# Mutating a minibinder against aldehyde-activating protein

The target was the aldehyde-activating protein from Hyphomicrobiales.

Target sequence: MHSGKMKRTATCSCQAVELVLAGEPRRVYACSCMECQRCTGTALSYRAIYADSALIGHKGETRSWRRTGSSGQWLEQTFCTTCGSVVFMRAEGLKNALSVSVGCLEDPEFPPPTMLHWPHRKHRWLCLEGVPEAAAS

Starting binder sequence: GLSDYFSEEEIEEYRRIIFRRVAKAQAKAGRLLTYREKSIVIAEIANELVRALGLSYDEAPKHYDLFYAIANELFDKIEEDPNFLKKVQ

Structure prediction before any mutation:
Amino acid sequence: MHSGKMKRTATCSCQAVELVLAGEPRRVYACSCMECQRCTGTALSYRAIYADSALIGHKGETRSWRRTGSSGQWLEQTFCTTCGSVVFMRAEGLKNALSVSVGCLEDPEFPPPTMLHWPHRKHRWLCLEGVPEAAAS
Amino acid sequence: GLSDYFSEEEIEEYRRIIFRRVAKAQAKAGRLLTYREKSIVIAEIANELVRALGLSYDEAPKHYDLFYAIANELFDKIEEDPNFLKKVQ
Repeated sequence: MHSGKMKRTATCSCQAVELVLAGEPRRVYACSCMECQRCTGTALSYRAIYADSALIGHKGETRSWRRTGSSGQWLEQTFCTTCGSVVFMRAEGLKNALSVSVGCLEDPEFPPPTMLHWPHRKHRWLCLEGVPEAAAS
Repeated sequence: GLSDYFSEEEIEEYRRIIFRRVAKAQAKAGRLLTYREKSIVIAEIANELVRALGLSYDEAPKHYDLFYAIANELFDKIEEDPNFLKKVQ
């Protein structure tokens, strides 16, 4: 059995920023809310939540931008100062953890999202095969 | 953490509900579930709870976070100790 053995590296577009993450994520999700669409510049966010203790290495210069989300809680994106890639998010509701941009992980076998949140805001043509949509309201 | 947004009474009630459903899924399978199988089970439980609570899209994210945290913790314990479900019944 191959469990818990590997490290993964997340890199920005220019490769100056590097995170080393140990083990598996706690959760993998997608979100199509308008803020996730804006901040990624694409149809949805695809992120993996790792405990802070799983972040075992990082290098490269980043900057963070904190804002208030629609729930009233703060959200913070951290991006490469050279190329602008958002490598991870932190949030008020996400204690002792970070939400890593899966697009920065060069792993086409990375687990799919467990749920698509805010599905009523997604582009109508978009379908994530086999991914449940949040039922809210 | 999660106790910042939920009372301990709420958390324990959700834990009992989710435990019962996770235990049922494990018993039905008769083996450890794969990542994908767990994903489906957790999504079903979480969506049922959100519907039952009548939550809006603005309210639901914190509840999904809680439900996933509870369910994943339970699955992790089951994977760590094959006798876990027998000990806590």

The structures and outcomes below were all predicted by computation, and none was tested by experiment.

## 1. Binder positions 39 and 72

The first mutant changed serine 39 to aspartate and asparagine 72 to glutamine. Ser39 had rested against target Thr114, while Asn72 only grazed target Arg26. This binder was expected to bind far more avidly than the starting design, and it became the current lead.

Asp39 hydrogen-bonded to the target's Thr114 and Val28 backbone and lay against its Arg27, while Gln72 settled against target Arg26. A carboxylate probably suited this spot, with its hydrogen-bond donors and positive charge, although either mutation could have contributed.

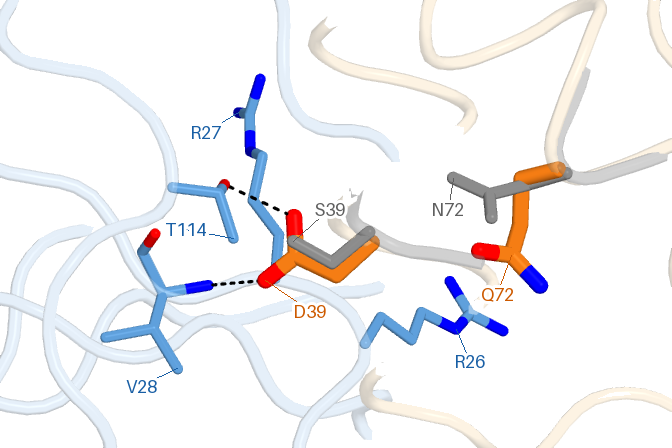
Serine 39 to aspartate and asparagine 72 to glutamine, with the old binder laid onto the new pose, old side chains gray, new ones orange, and target Arg26, Arg27, Val28 and Thr114 blue. Dashes in these pictures mark polar contacts in a single prediction; only those that persist from model to model count as bonds in the text.

## 2. Binder positions 39 and 47

Next came aspartate 39 to asparagine and asparagine 47 to threonine. Asp39 had bridged target Val28 and Thr114, and Asn47 had hydrogen-bonded to the target backbone at Glu133 and Ala135. Swapping in this pair was predicted to leave a much weaker binder, so the lead stood.

No reliable complex emerged. Losing the charge at 39 or the amide's reach at 47 could have been responsible.

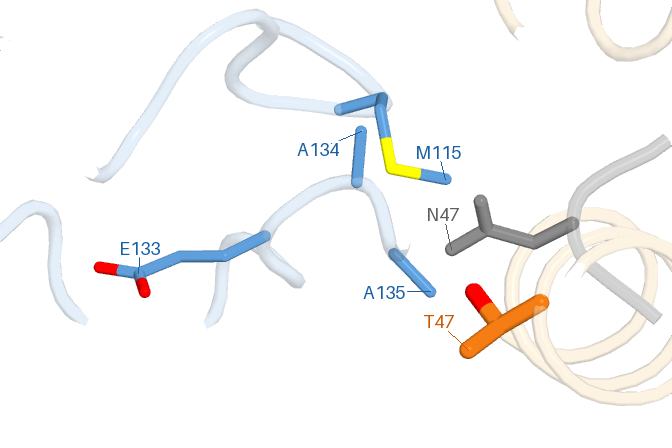
Asparagine 47 to threonine, beside target Met115, Glu133, Ala134 and Ala135.

## 3. Binder positions 48 and 72

This mutant combined glutamate 48 to aspartate with glutamine 72 to phenylalanine. Glu48 had no lasting target contact, and Gln72 had touched target Arg26. Predicted binding stayed about level, and neither mutation was kept.

Phe72 lay against target Arg26 and Arg27, and binder Asp76 gained a salt bridge to the former. Extra contacts evidently did not guarantee an advantage.

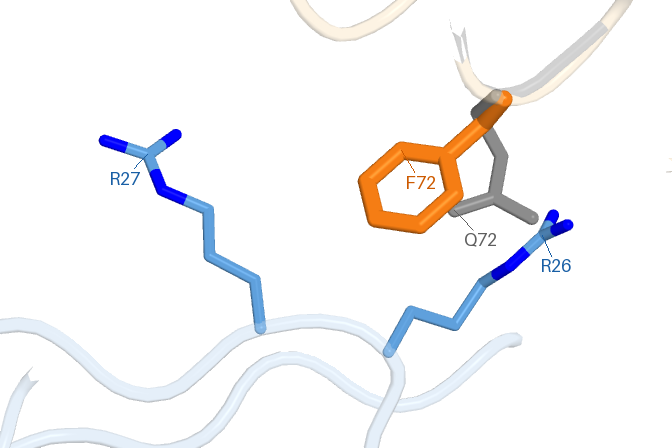
Glutamine 72 to phenylalanine, with target Arg26 and Arg27.

## 4. Binder positions 5 and 35

The mutations were tyrosine 5 to asparagine and tyrosine 35 to glutamate. Tyr5 had contacted target Gln73 and Glu92, and Tyr35 had covered target Glu24 and Pro25. The prediction flagged little change in affinity, and the lead was retained.

Asn5 made no steady contact, while Glu35 still touched target Glu24. Neither aromatic ring appeared essential.

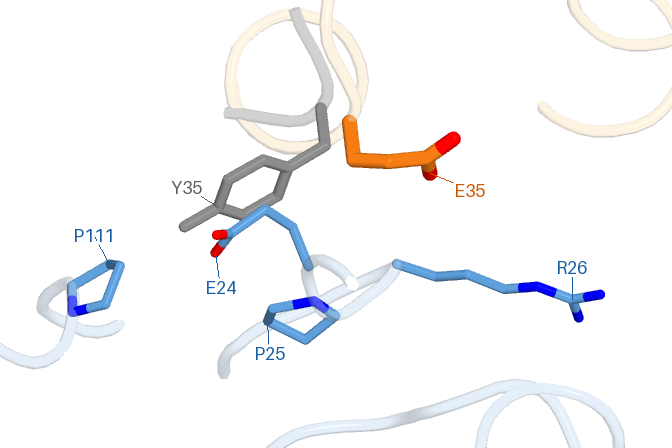
Tyrosine 35 to glutamate, near target Glu24, Pro25, Arg26 and Pro111.

## 5. Binder positions 35 and 47

Tyrosine 35 to proline came with asparagine 47 to serine. The tyrosine had lain on target Glu24 and Pro25, and the asparagine had bonded to the target's Glu133 and Ala135 backbone. The mutant was expected to bind far less avidly than the current lead and was dropped.

It could not be placed confidently on the target. Proline may have disturbed the binder's second helix, or serine may have been too short to replace the amide.

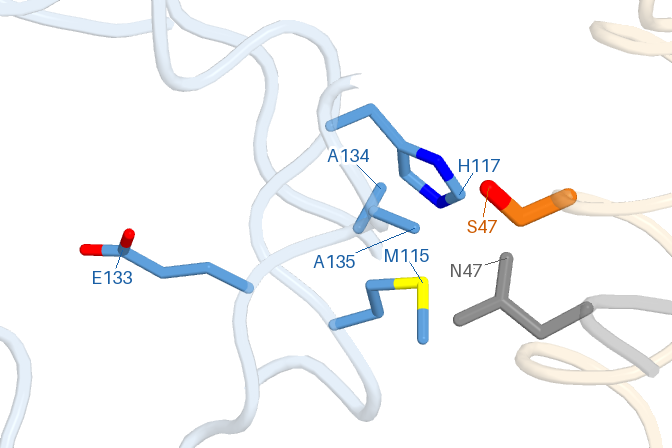
Asparagine 47 to serine, with target Met115, His117 and Glu133 through Ala135.

## 6. Binder positions 51 and 57

This mutant changed arginine 51 to phenylalanine and tyrosine 57 to histidine. Arg51 had touched target Ala135, and Tyr57 had nestled among target Trp118, His120, Ala136 and Ser137. The swap was predicted to give a much weaker binder and was not kept.

Both new residues retained those neighbors, and His57 added hydrogen bonds to the target's His120 and Ser137 backbone. Binder Lys62 and Gln72 lost their packing against the target, but the contacts did not readily explain so large a loss.

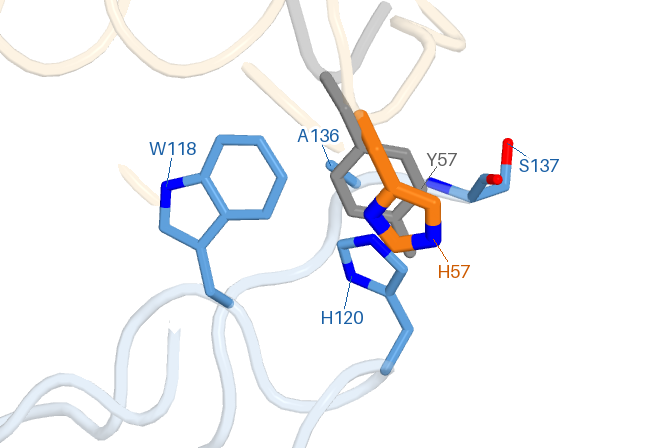
Tyrosine 57 to histidine, among target Trp118, His120, Ala136 and Ser137.

## 7. Binder positions 36 and 51

Arginine 36 to tyrosine was paired with arginine 51 to glutamate. Arg36 had lain along target Pro111 and Pro112, hydrogen-bonding to the latter's backbone, and Arg51 had touched target Ala135. Computed binding went down sharply, so the lead stayed.

No dependable pose was found. Tyrosine may have failed to reproduce arginine's bond to the backbone carbonyl, and the pair also made the binder more negative.

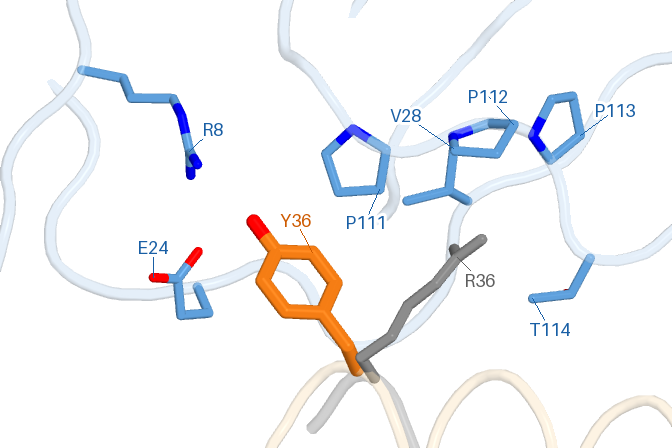
Arginine 36 to tyrosine, laid onto the earlier pose near target Val28 and Pro111 through Thr114.

## 8. Binder positions 5 and 57

Here the mutations were tyrosine 5 to arginine and tyrosine 57 to glutamine. Tyr5 had met target Gln73 and Glu92, and Tyr57 target Trp118, His120, Ala136 and Ser137. The pair was flagged as roughly neutral for predicted affinity and was set aside.

Arg5 only brushed the target, while Gln57 hydrogen-bonded to target His120. That bond may have offset the loss of the ring's broader packing.

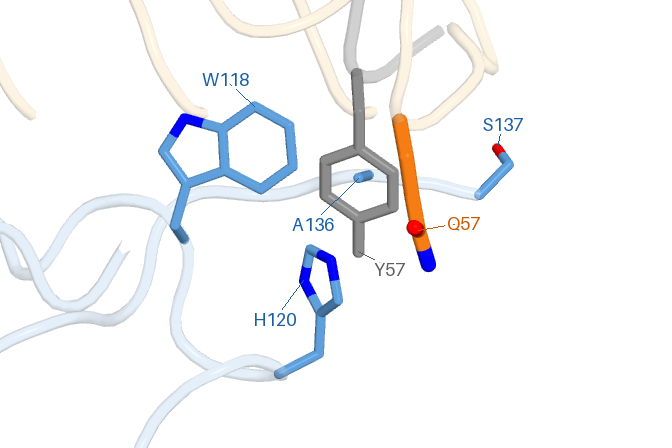
Tyrosine 57 to glutamine, with target Trp118, His120, Ala136 and Ser137.

## 9. Binder positions 47 and 65

Asparagine 47 to glutamate accompanied aspartate 65 to glutamate. Asn47 had bonded to the target backbone at Glu133 and Ala135, and Asp65 had touched target Gly93. This binder was expected to bind far less avidly than the current lead and was discarded.

Glu65 kept its contact, but Glu47 lost the bond to target Glu133, and binder Tyr64 came away from target Met115 and His117. An amide both donates and accepts hydrogen bonds whereas a carboxylate only accepts, which plausibly mattered against exposed backbone.

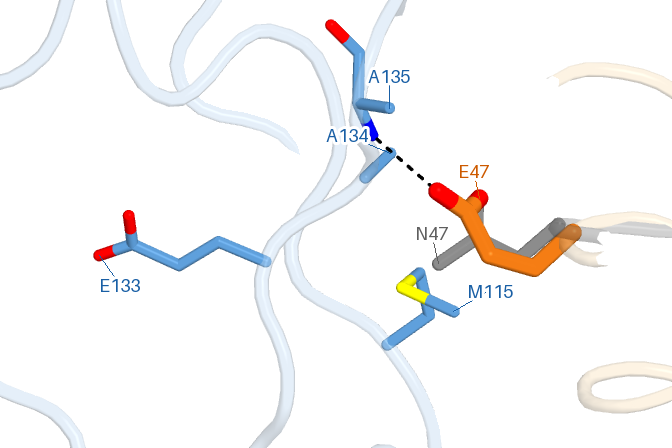
Asparagine 47 to glutamate, beside target Met115 and Glu133 through Ala135.

## 10. Binder positions 35 and 57

This mutant joined tyrosine 35 to isoleucine with tyrosine 57 to glutamine. Tyr35 had covered target Glu24 and Pro25, and Tyr57 had sat among target Trp118, His120, Ala136 and Ser137. Swapping in both was predicted to leave a stronger binder, which became the current lead.

Ile35 extended its packing to target Arg26, and Gln57 hydrogen-bonded to target His120. Binder Gln72 gained a hydrogen bond to target Arg26, and binder Pro61 met target Trp118. Mutant 8 had carried Gln57 without benefit, hinting that isoleucine helped, but its other mutation clouded the comparison.

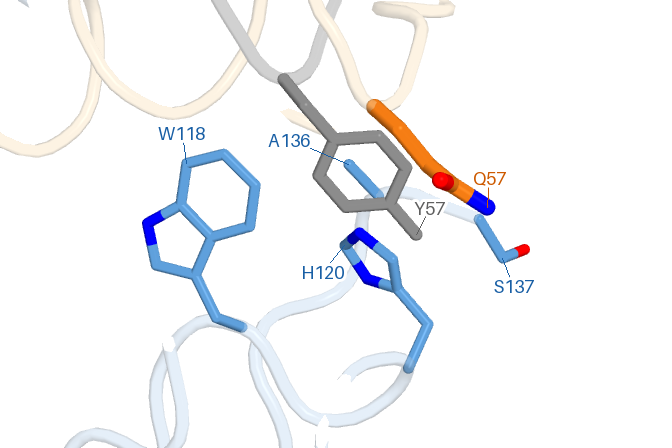
Tyrosine 57 to glutamine, near target Trp118, His120, Ala136 and Ser137.

## 11. Binder positions 36 and 51

Arginine 36 to glutamate came with arginine 51 to lysine. Arg36 had engaged target Pro111 and Pro112, and Arg51 target Ala135. Predicted binding fell steeply, and both arginines were retained.

The complex could not be modelled with confidence. Lysine preserved the charge, so suspicion fell more on glutamate, which could not donate a hydrogen bond to the target's Pro112 carbonyl.

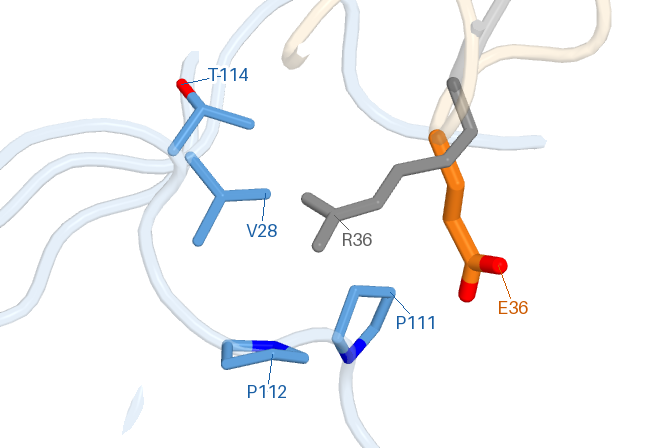
Arginine 36 to glutamate, laid onto the earlier pose with target Val28, Pro111, Pro112 and Thr114.

## 12. Binder positions 39 and 50

The mutations were aspartate 39 to proline and valine 50 to aspartate. Asp39 had bonded to target Val28 and Thr114, and Val50 had rested on target Ala135 and Ala136. The prediction flagged a large affinity loss, and the lead was unchanged.

No trustworthy pose resulted. Proline removed the carboxylate and may have kinked the helix, while Asp50 probably suited the target's alanines poorly.

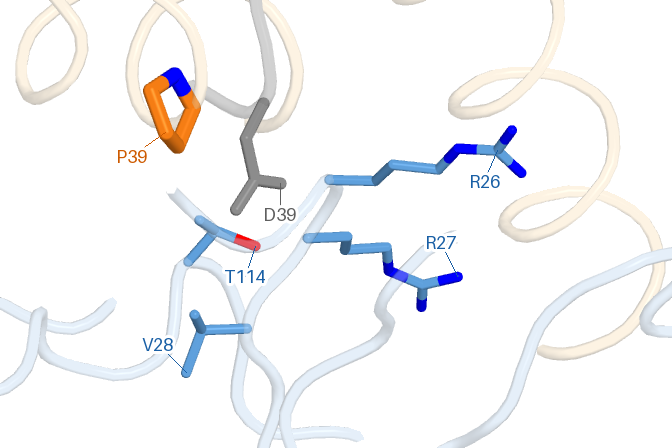
Aspartate 39 to proline, beside target Arg26, Arg27, Val28 and Thr114.

## 13. Binder positions 32 and 35

Leucine 32 to proline was combined with isoleucine 35 to asparagine. Leu32, in a loop, had no steady target contact, whereas Ile35 had spanned target Glu24, Pro25 and Arg26. The mutant was expected to bind less avidly than the current lead and was rejected.

Asn35 hydrogen-bonded to the target's Glu24 backbone but no longer touched its Arg26. The bond may not have repaid the lost packing, though Pro32, also without a steady contact, could have altered the loop.

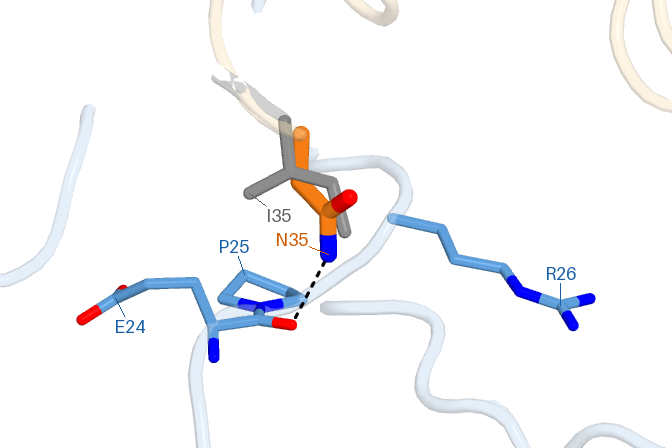
Isoleucine 35 to asparagine, with target Glu24, Pro25 and Arg26.

## 14. Binder positions 72 and 75

This mutant changed glutamine 72 to asparagine and phenylalanine 75 to leucine. Both third-helix residues had contacted target Arg26, and Gln72 also target Leu94. The swap was predicted to leave an about equally good binder and was not adopted.

Asn72 hydrogen-bonded to the target's Arg26 and Lys95 backbone, and Leu75 still leaned on that arginine. Smaller side chains of similar character apparently sufficed.

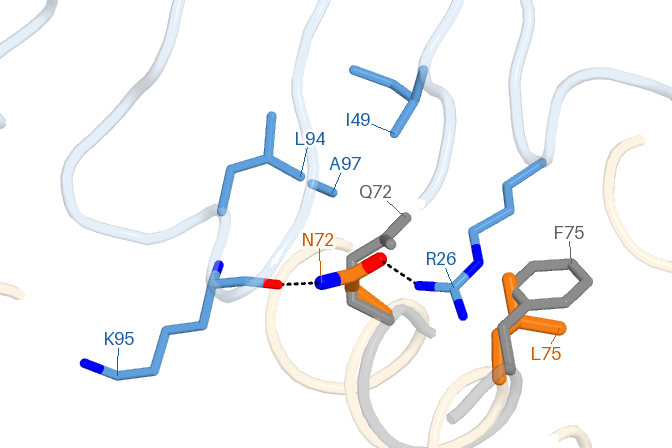
Glutamine 72 to asparagine and phenylalanine 75 to leucine, near target Arg26, Leu94 and Lys95.

## 15. Binder positions 40 and 61

Isoleucine 40 to valine accompanied proline 61 to lysine. Ile40 had grazed target Thr114, and Pro61 had rested on target Trp118. Computed binding dropped greatly, so the lead stood.

Val40 remained peripheral, while Lys61 made no steady contact, and binder Gln72 and Phe75 lost hold of target Arg26. Replacing the rigid proline may have shifted the third helix.

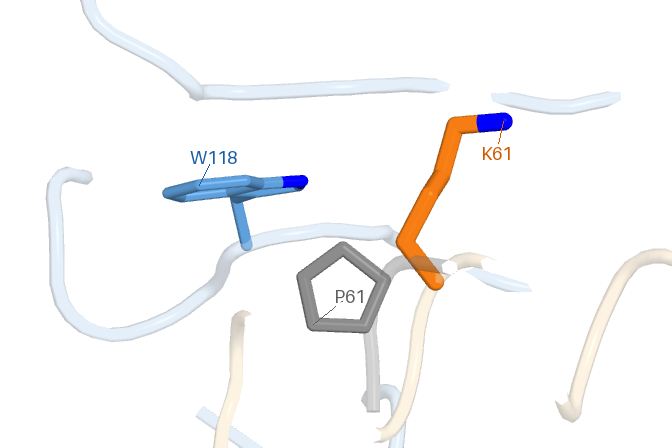
Proline 61 to lysine, with target Trp118.

## 16. Binder positions 36 and 76

Next were arginine 36 to alanine and aspartate 76 to glutamate. Arg36 had bonded to the target's Pro112 backbone, and Asp76 had formed a salt bridge with target Arg26. A large loss of predicted affinity was flagged, and neither mutation was kept.

The binder's placement was uncertain. Every mutant lacking Arg36 had fared badly, suggesting that its long, hydrogen-bond-donating side chain mattered, although it was never changed alone.

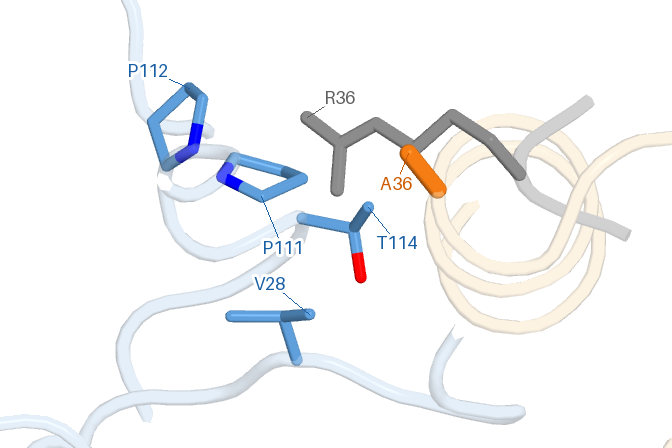
Arginine 36 to alanine, laid onto the earlier pose beside target Val28, Pro111, Pro112 and Thr114.

## 17. Binder positions 55 and 61

Leucine 55 to phenylalanine was paired with proline 61 to methionine. Leu55 had skimmed target Ala136, and Pro61 had touched target Trp118. This binder was expected to bind less avidly than the current lead and was dropped.

Phe55 bonded through its backbone to target Ser137, and Met61 lay against target His117 and Trp118. Binder Gln72 again lost its bond to target Arg26, consistent with proline helping to position the helix.

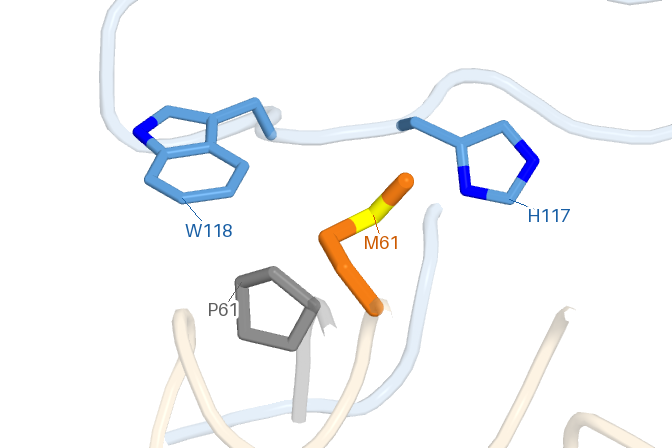
Proline 61 to methionine, beside target His117 and Trp118.

## 18. Binder positions 57 and 64

The mutations were glutamine 57 to leucine and tyrosine 64 to leucine. Gln57 had bonded to target His120, while Tyr64 had packed against the target's Met115, His117 and Ala134 and bonded to its Ala135 backbone. Swapping in the leucines was predicted to leave a far weaker binder, so the lead remained.

No reliable pose was obtained. Leucine's side chain could supply neither hydrogen bond, which may explain the loss.

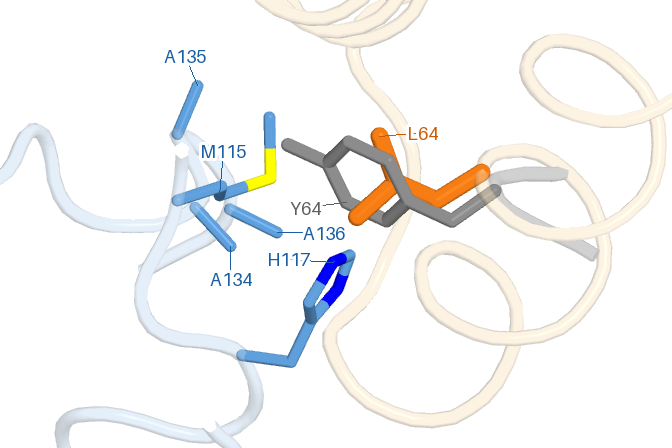
Tyrosine 64 to leucine, laid onto the earlier pose with target Met115, His117 and Ala134 through Ala136.

## 19. Binder positions 39 and 72

Aspartate 39 to serine and glutamine 72 to asparagine restored the starting residues. Asp39 had hydrogen-bonded to target Val28 and Thr114, and Gln72 to target Arg26. Predicted binding went down sharply, and the reversal was rejected.

The mutant had no convincing placement. Since Asn72 had been tolerated in mutant 14, losing Asp39 was the likelier cause.

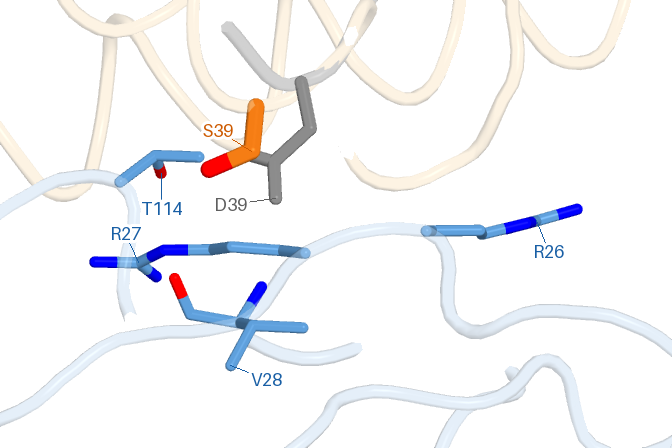
Aspartate 39 to serine, laid onto the earlier pose near target Arg26, Arg27, Val28 and Thr114.

## What the predictions favored

The best design overall was mutant 10: GLSDYFSEEEIEEYRRIIFRRVAKAQAKAGRLLTIREKDIVIAEIANELVRALGLSQDEAPKHYDLFYAIAQELFDKIEEDPNFLKKVQ

It carried Ile35, Asp39, Gln57 and Gln72, and was predicted to bind far better than the starting design, with a confidently modelled interface.

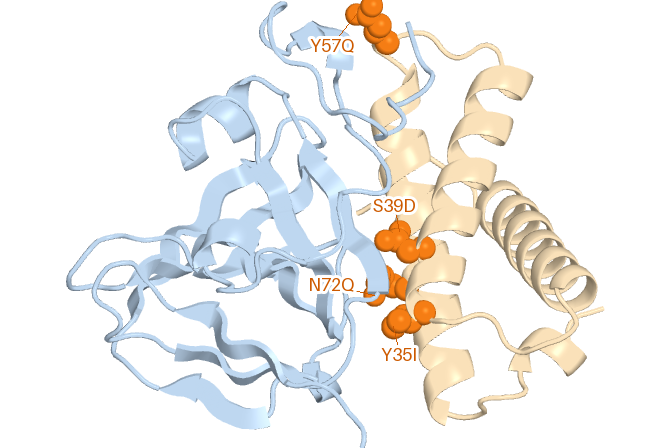
The whole final complex, with the target pale blue, the binder pale orange and side chains that differ from the start as orange spheres.

The predictions favored binder side chains that hydrogen-bonded to exposed target backbone: arginine at 36 for Pro112, aspartate at 39 for Val28, asparagine at 47 for Glu133 and Ala135, and tyrosine at 64 for Ala135. Around target Arg26, they favored a binder with nonpolar Ile35 and Phe75, an amide at 72 and acidic Asp76 and Glu79. Binder Gln57 suited target His120, and binder Pro61 suited target Trp118.

Binder positions 5, 48, 72 and 75 tolerated some change. The predictions disfavored mutants that replaced Arg36, Asp39, Asn47, Arg51, Pro61 or Tyr64, put proline in the second helix, or placed a negative charge at 50. Because mutations always came in pairs, these preferences for individual positions remained inferences.